Researcher: The surface this nanobody covers is mostly loops, with a little strand, on a galactose-binding-like protein from Agaricomycetes.

The target sequence is: MTQDTANIEPLLNKESRTKVSSTLDKSVGKKHLTDGSPETCWTSKQNLPQFVSIDFDQPVIPKVVHFTFQGGFVGTRCKLYGRPGGGGGDDASSTAAAGEEILISDQIYPEDNNRAQVFDLPENLKPIKHLKFVFEESSDMFGRITIYNMQIYGRVLEEAGQDAIS

The starting binder is: QVQLVESGGGLVQAGGSLRLSCAASGSSISLYDMGWYRQAPGKQREVVATSTSEGETKYADSVKGRFTISRDNDKNTVDLQMNNLKPEDTADYYCRAIRLGWPLGQNNYWGQGTQVTVSS

Here is the predicted structure of the unmutated complex.
Amino acid sequence: MTQDTANIEPLLNKESRTKVSSTLDKSVGKKHLTDGSPETCWTSKQNLPQFVSIDFDQPVIPKVVHFTFQGGFVGTRCKLYGRPGGGGGDDASSTAAAGEEILISDQIYPEDNNRAQVFDLPENLKPIKHLKFVFEESSDMFGRITIYNMQIYGRVLEEAGQDAIS
Amino acid sequence: QVQLVESGGGLVQAGGSLRLSCAASGSSISLYDMGWYRQAPGKQREVVATSTSEGETKYADSVKGRFTISRDNDKNTVDLQMNNLKPEDTADYYCRAIRLGWPLGQNNYWGQGTQVTVSS
């Protein structure tokens, strides 16, 4: 056991800056990904892949991901990418053009159910300011995905140098 | 609160046709994605055809060109026309209503099923 487990905290809250590939309608928007309510959700439009991305104000080291999907609309094969420098091209066809992208995990295979599901991420990840979950498969024939809750646990790193200027 | 009752199953010879019907009550099917599923003995239940609440349809590869899903919002029914039936189409057929994005526990309803047997 290492210092990596010290200061593990939730990285998402209702103020998190998220983007999604698509939204079915206004009632199932991206804000519901992080509001912690089983009554509300994000639902994508049709077709795969679908994505969810997050921009952080400070560098983070993610450790664990939690998803709660609607059964029948589960992203059953997910890849997680990160960038040190933050956002940019978030569509699936142009991620490389927006800057360096690092594959964090291709071992995220949510089961087709309604339960909260937990996925450990690889150790020794470098700090990142942008995370992107790309869902390449769905239990829905139309490629729709519904997520009631998403959380990431990890470390938030402080920004160096601000005190040095004062 | 939607209740679904399937009908139209039976015994048919290979190459024949059947039309299954799913009668819904308690709510309008216009609010739901509707689907037909089937389960053969000893196999997992699989989706056969789906119609979104907007009326768009998709089919399993094994039934494309042979099966057609259709809605009648006025009659509150969803039908499955099955043509050129094969012995491998033998299964219990189920109607499903799904209200995408609704609260857990209020978004998924199944009928009791109707049996289809295709003899060779």
């Amino acid at each position: 056991m290492t210092q990596d487990t010290a200061n593990i905290e939730p990285l998402l809250n209702k103020e998190s800056r998220t983007k999604v590939s698509s939204t079915l309608d206004k009632s199932v928007g991206k804000k519901h990904l992080t509001d912690g309510s089983p009554e509300t959700c994000w639902t994508s439009k049709q077709n795969l892949p679908q994505f969810v991305s997050i921009d952080f104000d400070q560098p983070v080291i993610p450790k664990v991901v939690h998803f709660t999907f609607q059964g029948g609309f589960v992203g059953t094969r997910c890849k997680l990418y990160g960038r040190p420098g933050g956002g940019g091209g978030d569509d699936a066809s142009s991620t490389a053009a927006a800057g360096e992208e690092i594959l964090i995990s291709d071992q995220i295979y949510p089961e087709d159910n309604n339960r909260a599901q937990v996925f450990d991420l690889p150790e020794n990840l470098k700090p990142i300011k942008h995370l992107k979950f790309v869902f390449e498969e769905s239990s829905d024939m139309f490629g729709r995905i519904t997520i009631y809750n998403m959380q990431i646990y990890g470390r938030v790193l402080e920004e160096a140098g601000q005190d040095a200027i004062s | 609160q939607v209740q679904l009752v399937e009908s139209g199953g039976g015994l048919v010879q290979a190459g024949g046709s059947l039309r299954l019907s799913c009668a819904a009550s308690g709510s309008s099917i216009s609010l739901y994605d509707m689907g037909w599923y089937r389960q053969a003995p000893g196999k997992q239940r699989e989706v056969v055809a789906t119609s979104t609440s907007e009326g768009e349809t998709k089919y399993a590869d094994s039934v494309k060109g042979r099966f057609t899903i259709s809605r009648d919002n006025d009659k509150n029914t969803v039908d499955l026309q099955m043509n050129n039936l094969k012995p491998e189409d033998t299964a219990d057929y189920y109607c499903r209503a799904i209200r995408l994005g609704w609260p857990l526990g209020q978004n998924n309803y199944w009928g009791q099923g109707t049996q289809v047997t295709v003899s060779s």

Modeller: All structures and outcomes here are model predictions, not experimental results. Numbering runs sequentially along each chain, without an antibody scheme. Each step makes replacements in the template, meaning the best binder so far.

Researcher: Binder T52 rests on target F142, and the G101 backbone hydrogen-bonds to target Q70. How does binding shift, if at all, with T52G and G101W?

Modeller: It is predicted to shift downward, so the template stays. W101 reaches target L24 and V28, and links to target D112 and Q70 appear elsewhere. However, G52 has no lasting contact and binder E56 loses its bond to target Q46. The losses may outweigh the gains.

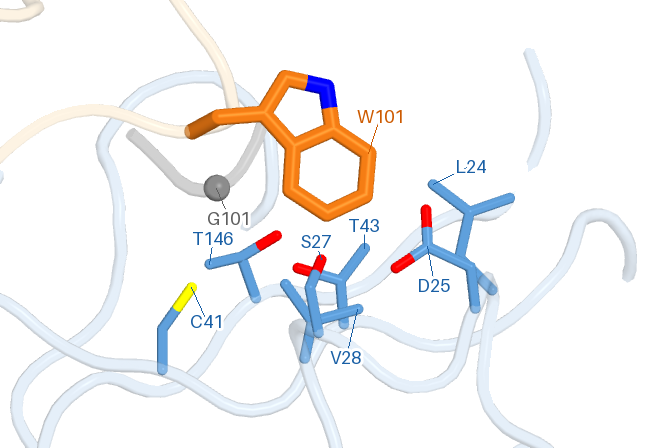
G101W near target L24, V28 and T43, with the old side chain gray, the new one orange and target residues blue. Throughout, dashed lines are the polar contacts of just the one model drawn; some don't hold up in repeat predictions, and the text doesn't count them.

Researcher: Binder I98 lies against target F73, and the W102 backbone bonds to target Y148. How do I98L and W102Y, both in CDR3, change affinity?

Modeller: They raise predicted affinity, and this becomes the template. L98 covers target G72 as well as F73, while Y102 keeps the backbone bond. Binder R96 gains a salt bridge to target D112, and N107 a backbone bond to target Q70. The loop may settle better, through either replacement or both.

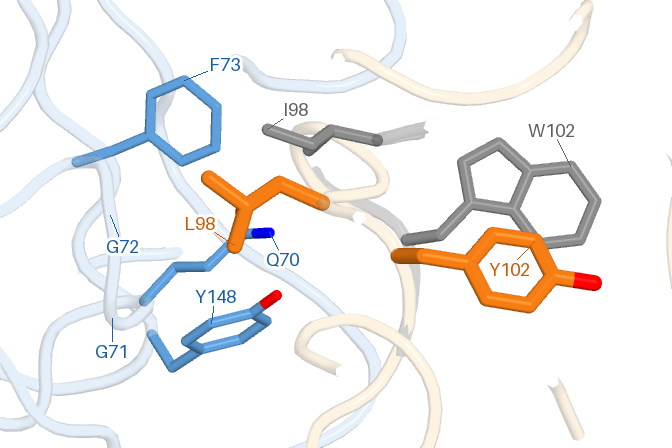
I98L and W102Y with target Q70, G72, F73 and Y148.

Researcher: Binder E54, in CDR2, has no stable target contact. In deciding what to keep, should we expect E54D to bind worse?

Modeller: No, it is predicted to bind about the same, and the template stays. D54 also makes no lasting contact, which probably explains why shortening this acid matters little.

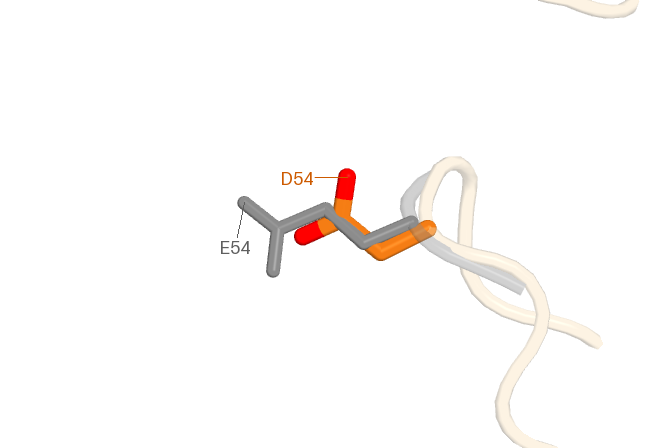
E54D, with no target residue close enough to draw.

Researcher: Binder R99 and G101 make backbone bonds to target Q70, while L100 nestles against target L24, T43, F73 and R144. Is a variant with R99H, L100I and G101N better, worse or the same?

Modeller: About the same in predicted binding, so it is not kept. H99 retains the backbone bond, I100 trades target L24 for a backbone bond to T146, and N101 trades target Q70 for V28. Bonds to target Q70 and N114 also form elsewhere. Gains and losses may cancel.

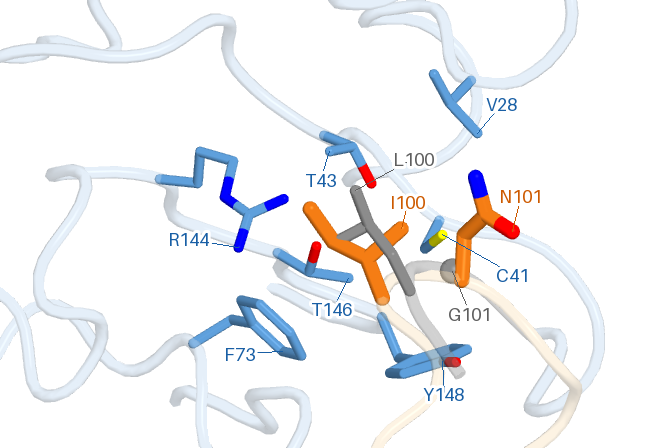
L100I and G101N near target V28, T43, F73, R144 and T146.

Researcher: Binder L104 sits against target P38, N114 and Y148, bonding to P38 backbone to backbone. Binder N107 bonds to target Q70 and Y148. Can L104Y and N107I, with L100A in the patch around target F73, be regarded as beneficial?

Modeller: No, they are predicted to be detrimental. A100 keeps only target F73, Y104 moves to target E39, and I107 merely grazes target Q70. Binder L98 also leaves target G72. Alanine offers less packing surface and isoleucine lacks asparagine's hydrogen-bonding amide, so several losses could contribute.

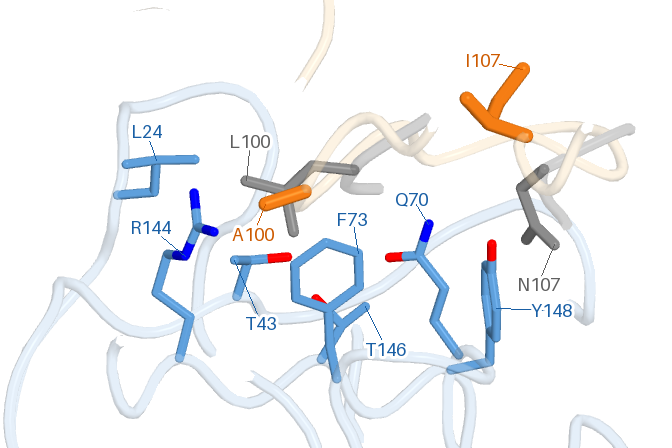
L100A and N107I with target Q70, F73 and Y148.

Researcher: Binder D33, in CDR1, forms a salt bridge with target R144, and P103 leans on target E39. What do D33Y and P103M do to recognition?

Modeller: Predicted recognition suffers. Y33 meets target F73 and hydrogen-bonds to R144, while M103 still touches target E39. A neutral bond may be a poor substitute for paired charges, though removing proline could matter too.

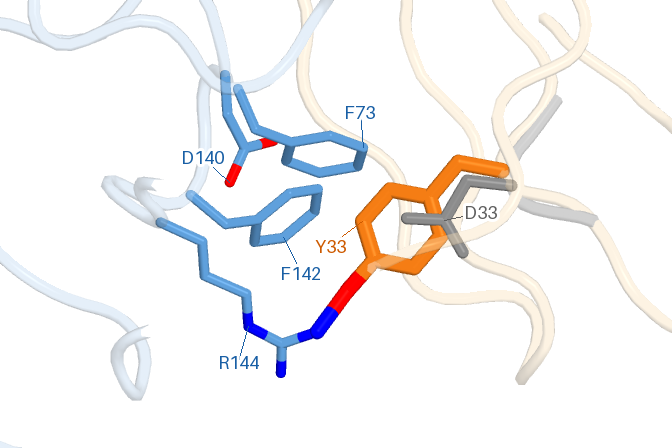
D33Y beside target F73, F142 and R144.

Researcher: With binder L100 in the patch around target F73 and P103 against target E39, how does binding shift with L100I and P103G?

Modeller: It doesn't shift appreciably in the predictions, so the template stays. I100 holds target T43, F73 and R144 but not L24. G103 only brushes the surface, and binder N107 loses its backbone bond to target Q70. Isoleucine seems to preserve enough packing, and proline appears dispensable in this pairing.

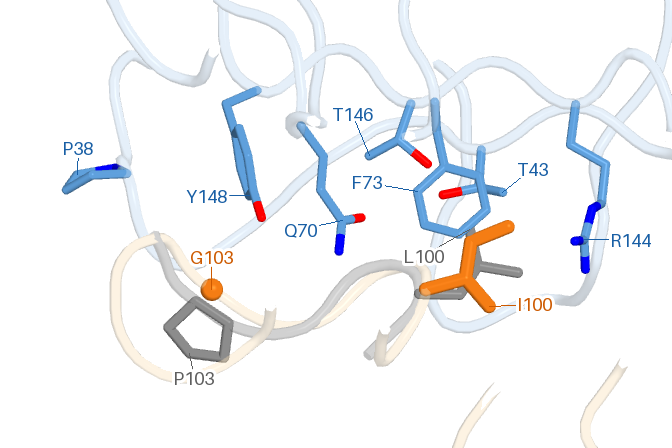
L100I and P103G near target P38, T43, F73 and R144.

Researcher: Binder L104 lies among target P38, N114 and Y148, whereas N108 just skims target G71 and N114. How do L104Y and N108K change affinity?

Modeller: They lower predicted affinity sharply. No reliable bound arrangement emerges, so contacts cannot explain the drop. Tyrosine's bulk, the added positive charge or both may be responsible.

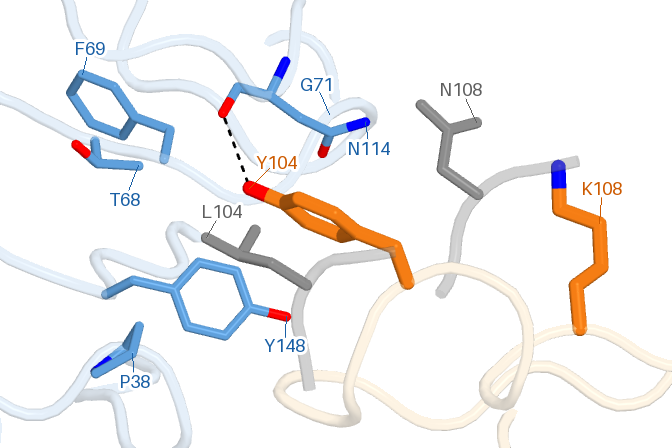
L104Y and N108K with target P38, G71, N114 and Y148.

Researcher: L104F and N107F replace the binder residues bonded to target P38 and to Q70 and Y148, respectively. Should this variant bind worse than the template?

Modeller: Yes, it is predicted to be far worse. F104 moves to target E39, and F107 finds no stable partner. Binder R96, L98 and P103 lose target D112, G72 and E39, respectively. Such widespread losses suggest that the rings unseat CDR3.

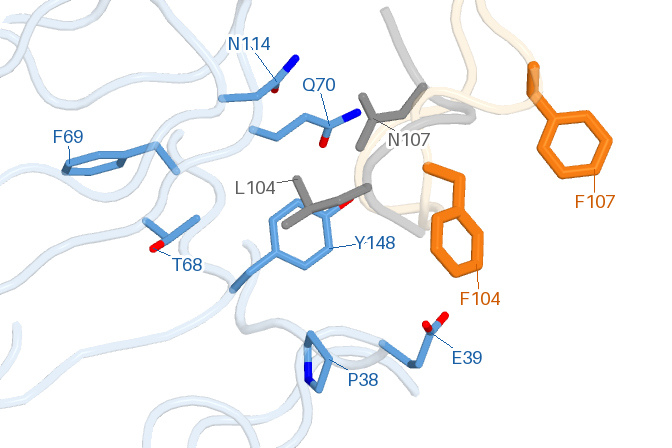
L104F and N107F near target P38, E39, Q70 and Y148.

Researcher: Take L104V alone, where leucine contacts target P38, N114 and Y148. Is it better, worse or the same?

Modeller: Worse in predicted binding. V104 retains only target Y148, and the backbone bond to P38 disappears. This step isolates the position and suggests that valine is too short to span the site.

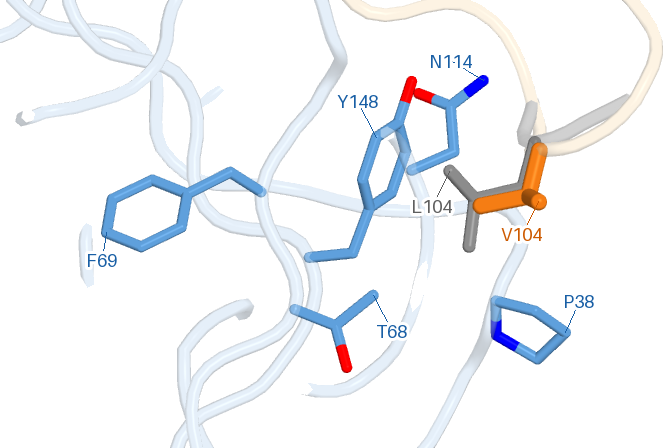
L104V with target P38, N114 and Y148.

Researcher: Binder S28 in CDR1 and S53 in CDR2 lack lasting contacts, while L100 touches target L24, T43, F73 and R144. Can S28I, S53K and L100I be regarded as beneficial?

Modeller: Yes, they are predicted to be beneficial, and all enter the template. I28 and K53 make no stable contact, and I100 has the same partners as leucine. The contacts don't explain the gain, and earlier combinations containing L100I come out level, so no single replacement earns the credit.

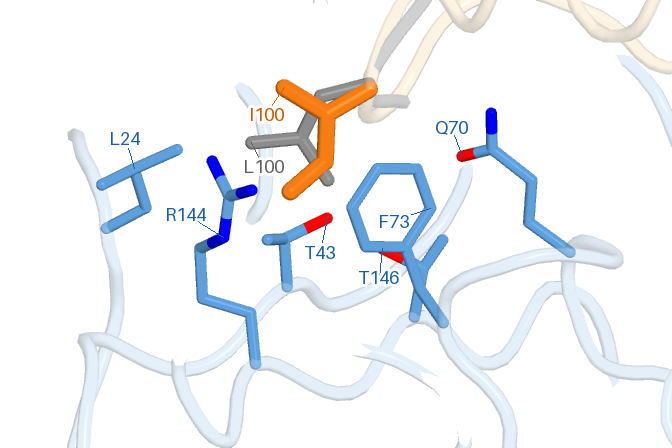
L100I among target L24, T43, F73 and R144.

Researcher: Binder E56 bonds to target Q46 and rests on F142, and I100 now fills the patch around target F73. How do E56S and I100P affect recognition?

Modeller: Recognition is expected to suffer. S56 keeps target F142 but loses Q46, P100 keeps only target F73, and binder N107 loses its backbone bond to target Q70. Serine probably lacks reach, while proline may both reduce packing and constrain the loop.

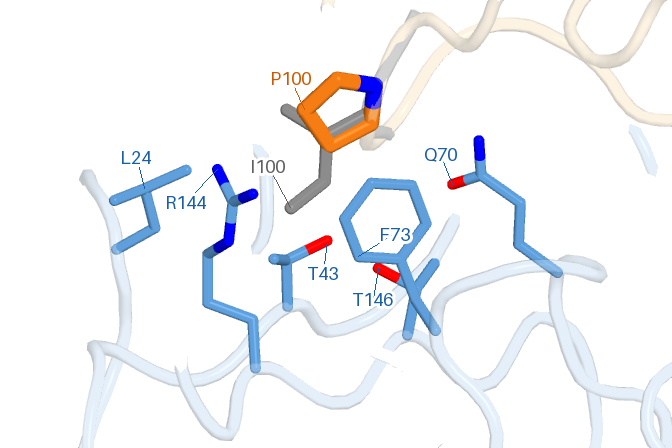
I100P near target L24, T43, F73 and R144.

Researcher: Binder I28 has no stable partner, L98 covers target G72 and F73, and the Y102 backbone bonds to target Y148. How does binding shift with the reversions I28S, L98I and Y102W?

Modeller: Computed binding shifts downward. S28 stays unengaged and W102 keeps the bond, but I98 loses target G72 and binder N107 loses its backbone bond to target Q70. This mirrors the earlier gain and fits a preference for L98 with Y102, without separating them.

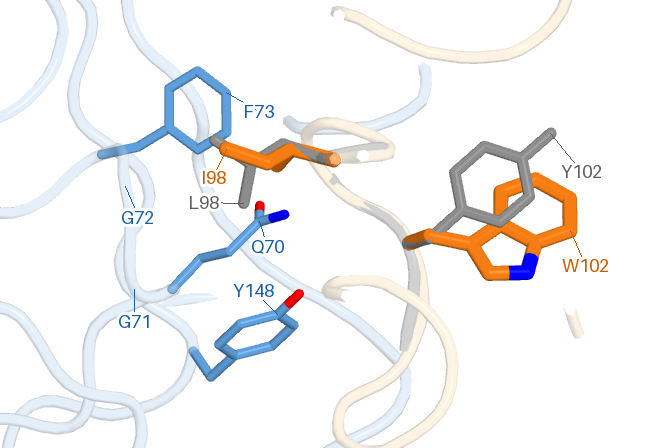
L98I and Y102W with target Q70, G72, F73 and Y148.

Researcher: Binder D33 pairs with target R144, and the R99 backbone bonds to target Q70. How do D33W and R99S change affinity?

Modeller: They greatly lower modelled affinity. W33 lies on target F73, F142 and R144 without a salt bridge, while S99 keeps its backbone bond. Binder I100 loses target R144 and G101 its bond to target Q70, despite new contacts elsewhere with target T68 and N114. Tryptophan may crowd CDR3 as well as removing the charge.

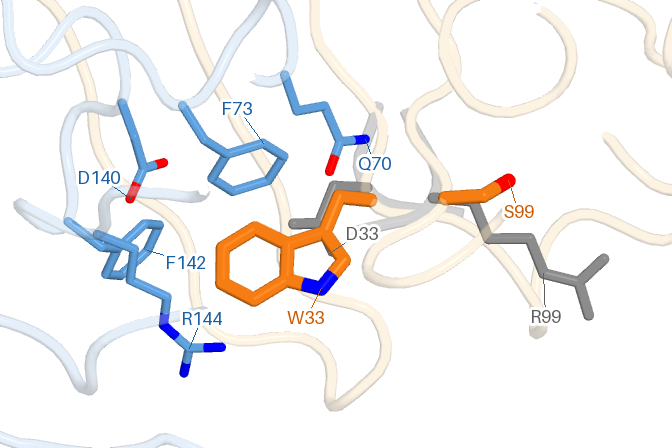
D33W and R99S beside target Q70, F73, F142 and R144.

Researcher: Binder D33 bridges to target R144, P103 meets target E39, and L104 spans target P38, N114 and Y148. Should a variant with D33G, P103L and L104V bind worse?

Modeller: Yes, it is predicted to be worse than the template. G33 loses the bridge, L103 only grazes target E39 and Y148, and V104 holds just target Y148. L104V is unfavorable alone, so the cost of the others is uncertain.

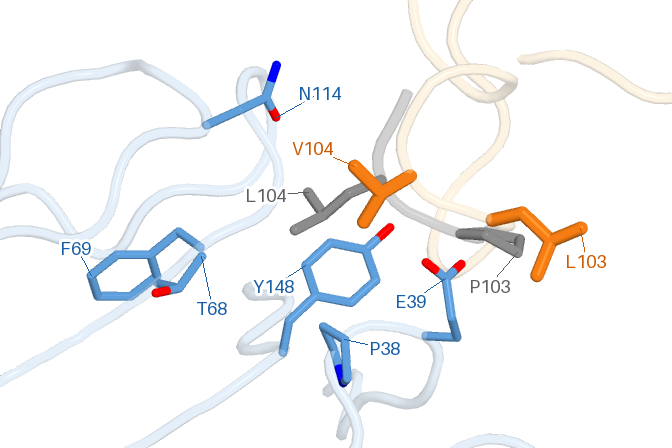
L104V and P103L near target P38, E39, N114 and Y148.

Researcher: Binder N108 lightly brushes target G71 and N114. Is N108D better, worse or the same?

Modeller: Better in predicted binding, and it joins the template. D108 only skims target G71, and binder N107 loses its backbone bond to target Q70, so the contacts don't account for the gain. A longer-range effect of the negative charge is possible.

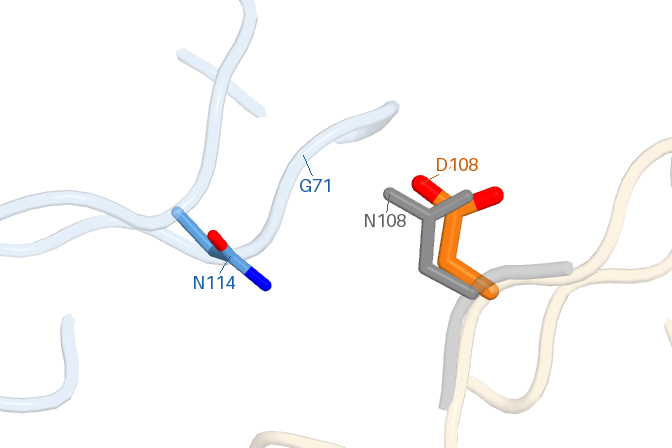
N108D with target G71 and N114.

Researcher: The binder's R99 backbone bonds to target Q70, and L104 still sits among target P38, N114 and Y148. Can R99W and L104I be regarded as beneficial?

Modeller: No, they are expected to be detrimental. W99 scarcely meets target Q70 and F73, I104 has no lasting contact, and binder Y102 loses its bond to target Y148. Isoleucine, like valine, branches close to the backbone and may fit poorly here, though tryptophan could also displace the loop.

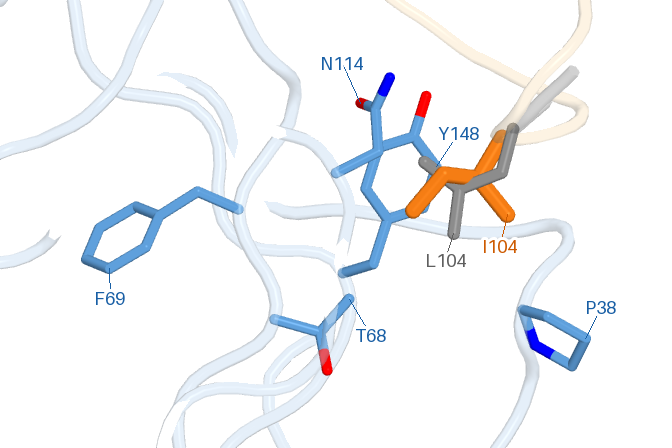
L104I near target P38, N114 and Y148.

Researcher: Which design is best overall?

Modeller: The template carrying S28I, S53K, I98L, L100I, W102Y and N108D. It is predicted to bind far better than the start, with a confidently modelled interface.

Its sequence is: QVQLVESGGGLVQAGGSLRLSCAASGSIISLYDMGWYRQAPGKQREVVATSTKEGETKYADSVKGRFTISRDNDKNTVDLQMNNLKPEDTADYYCRALRIGYPLGQNDYWGQGTQVTVSS

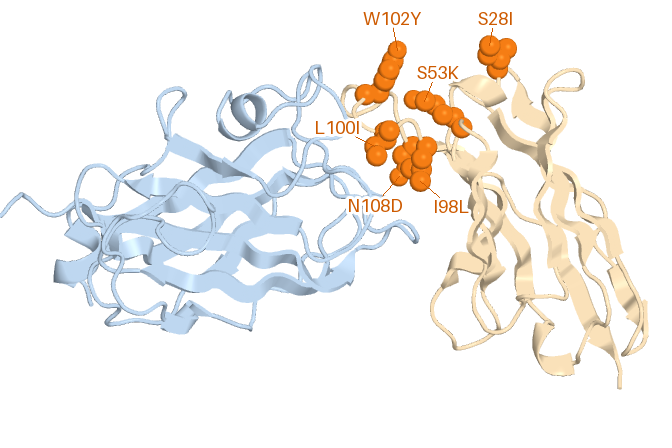
The whole final complex, with the target pale blue, the binder pale orange and side chains that differ from the start as orange spheres.

Researcher: What does this target want from a binder?

Modeller: The predictions favor a CDR3 with closely fitting aliphatic side chains. The clearest case is leucine at 104, against target P38, N114 and Y148. Isoleucine or leucine at 100 covers target L24, T43, F73 and R144, and leucine at 98, favored together with tyrosine at 102, rests on target F73.

Polar contacts surround this packing. The binder backbone at 99, 101 and 102 bonds to target Q70 or Y148. Combined replacements suggest keeping aspartate at 33 for target R144, glutamate at 56 for target Q46 and asparagine at 107 for target Y148. Binder V47, T50, T52 and K58 cover target M141 and F142, and aspartate is favored at 108 despite scant contact.

The predictions disfavor variants with aromatic or beta-branched residues at 104, alanine or proline at 100, hydrophobic residues at 107 or no acid at 33, although among these only L104V is assessed alone.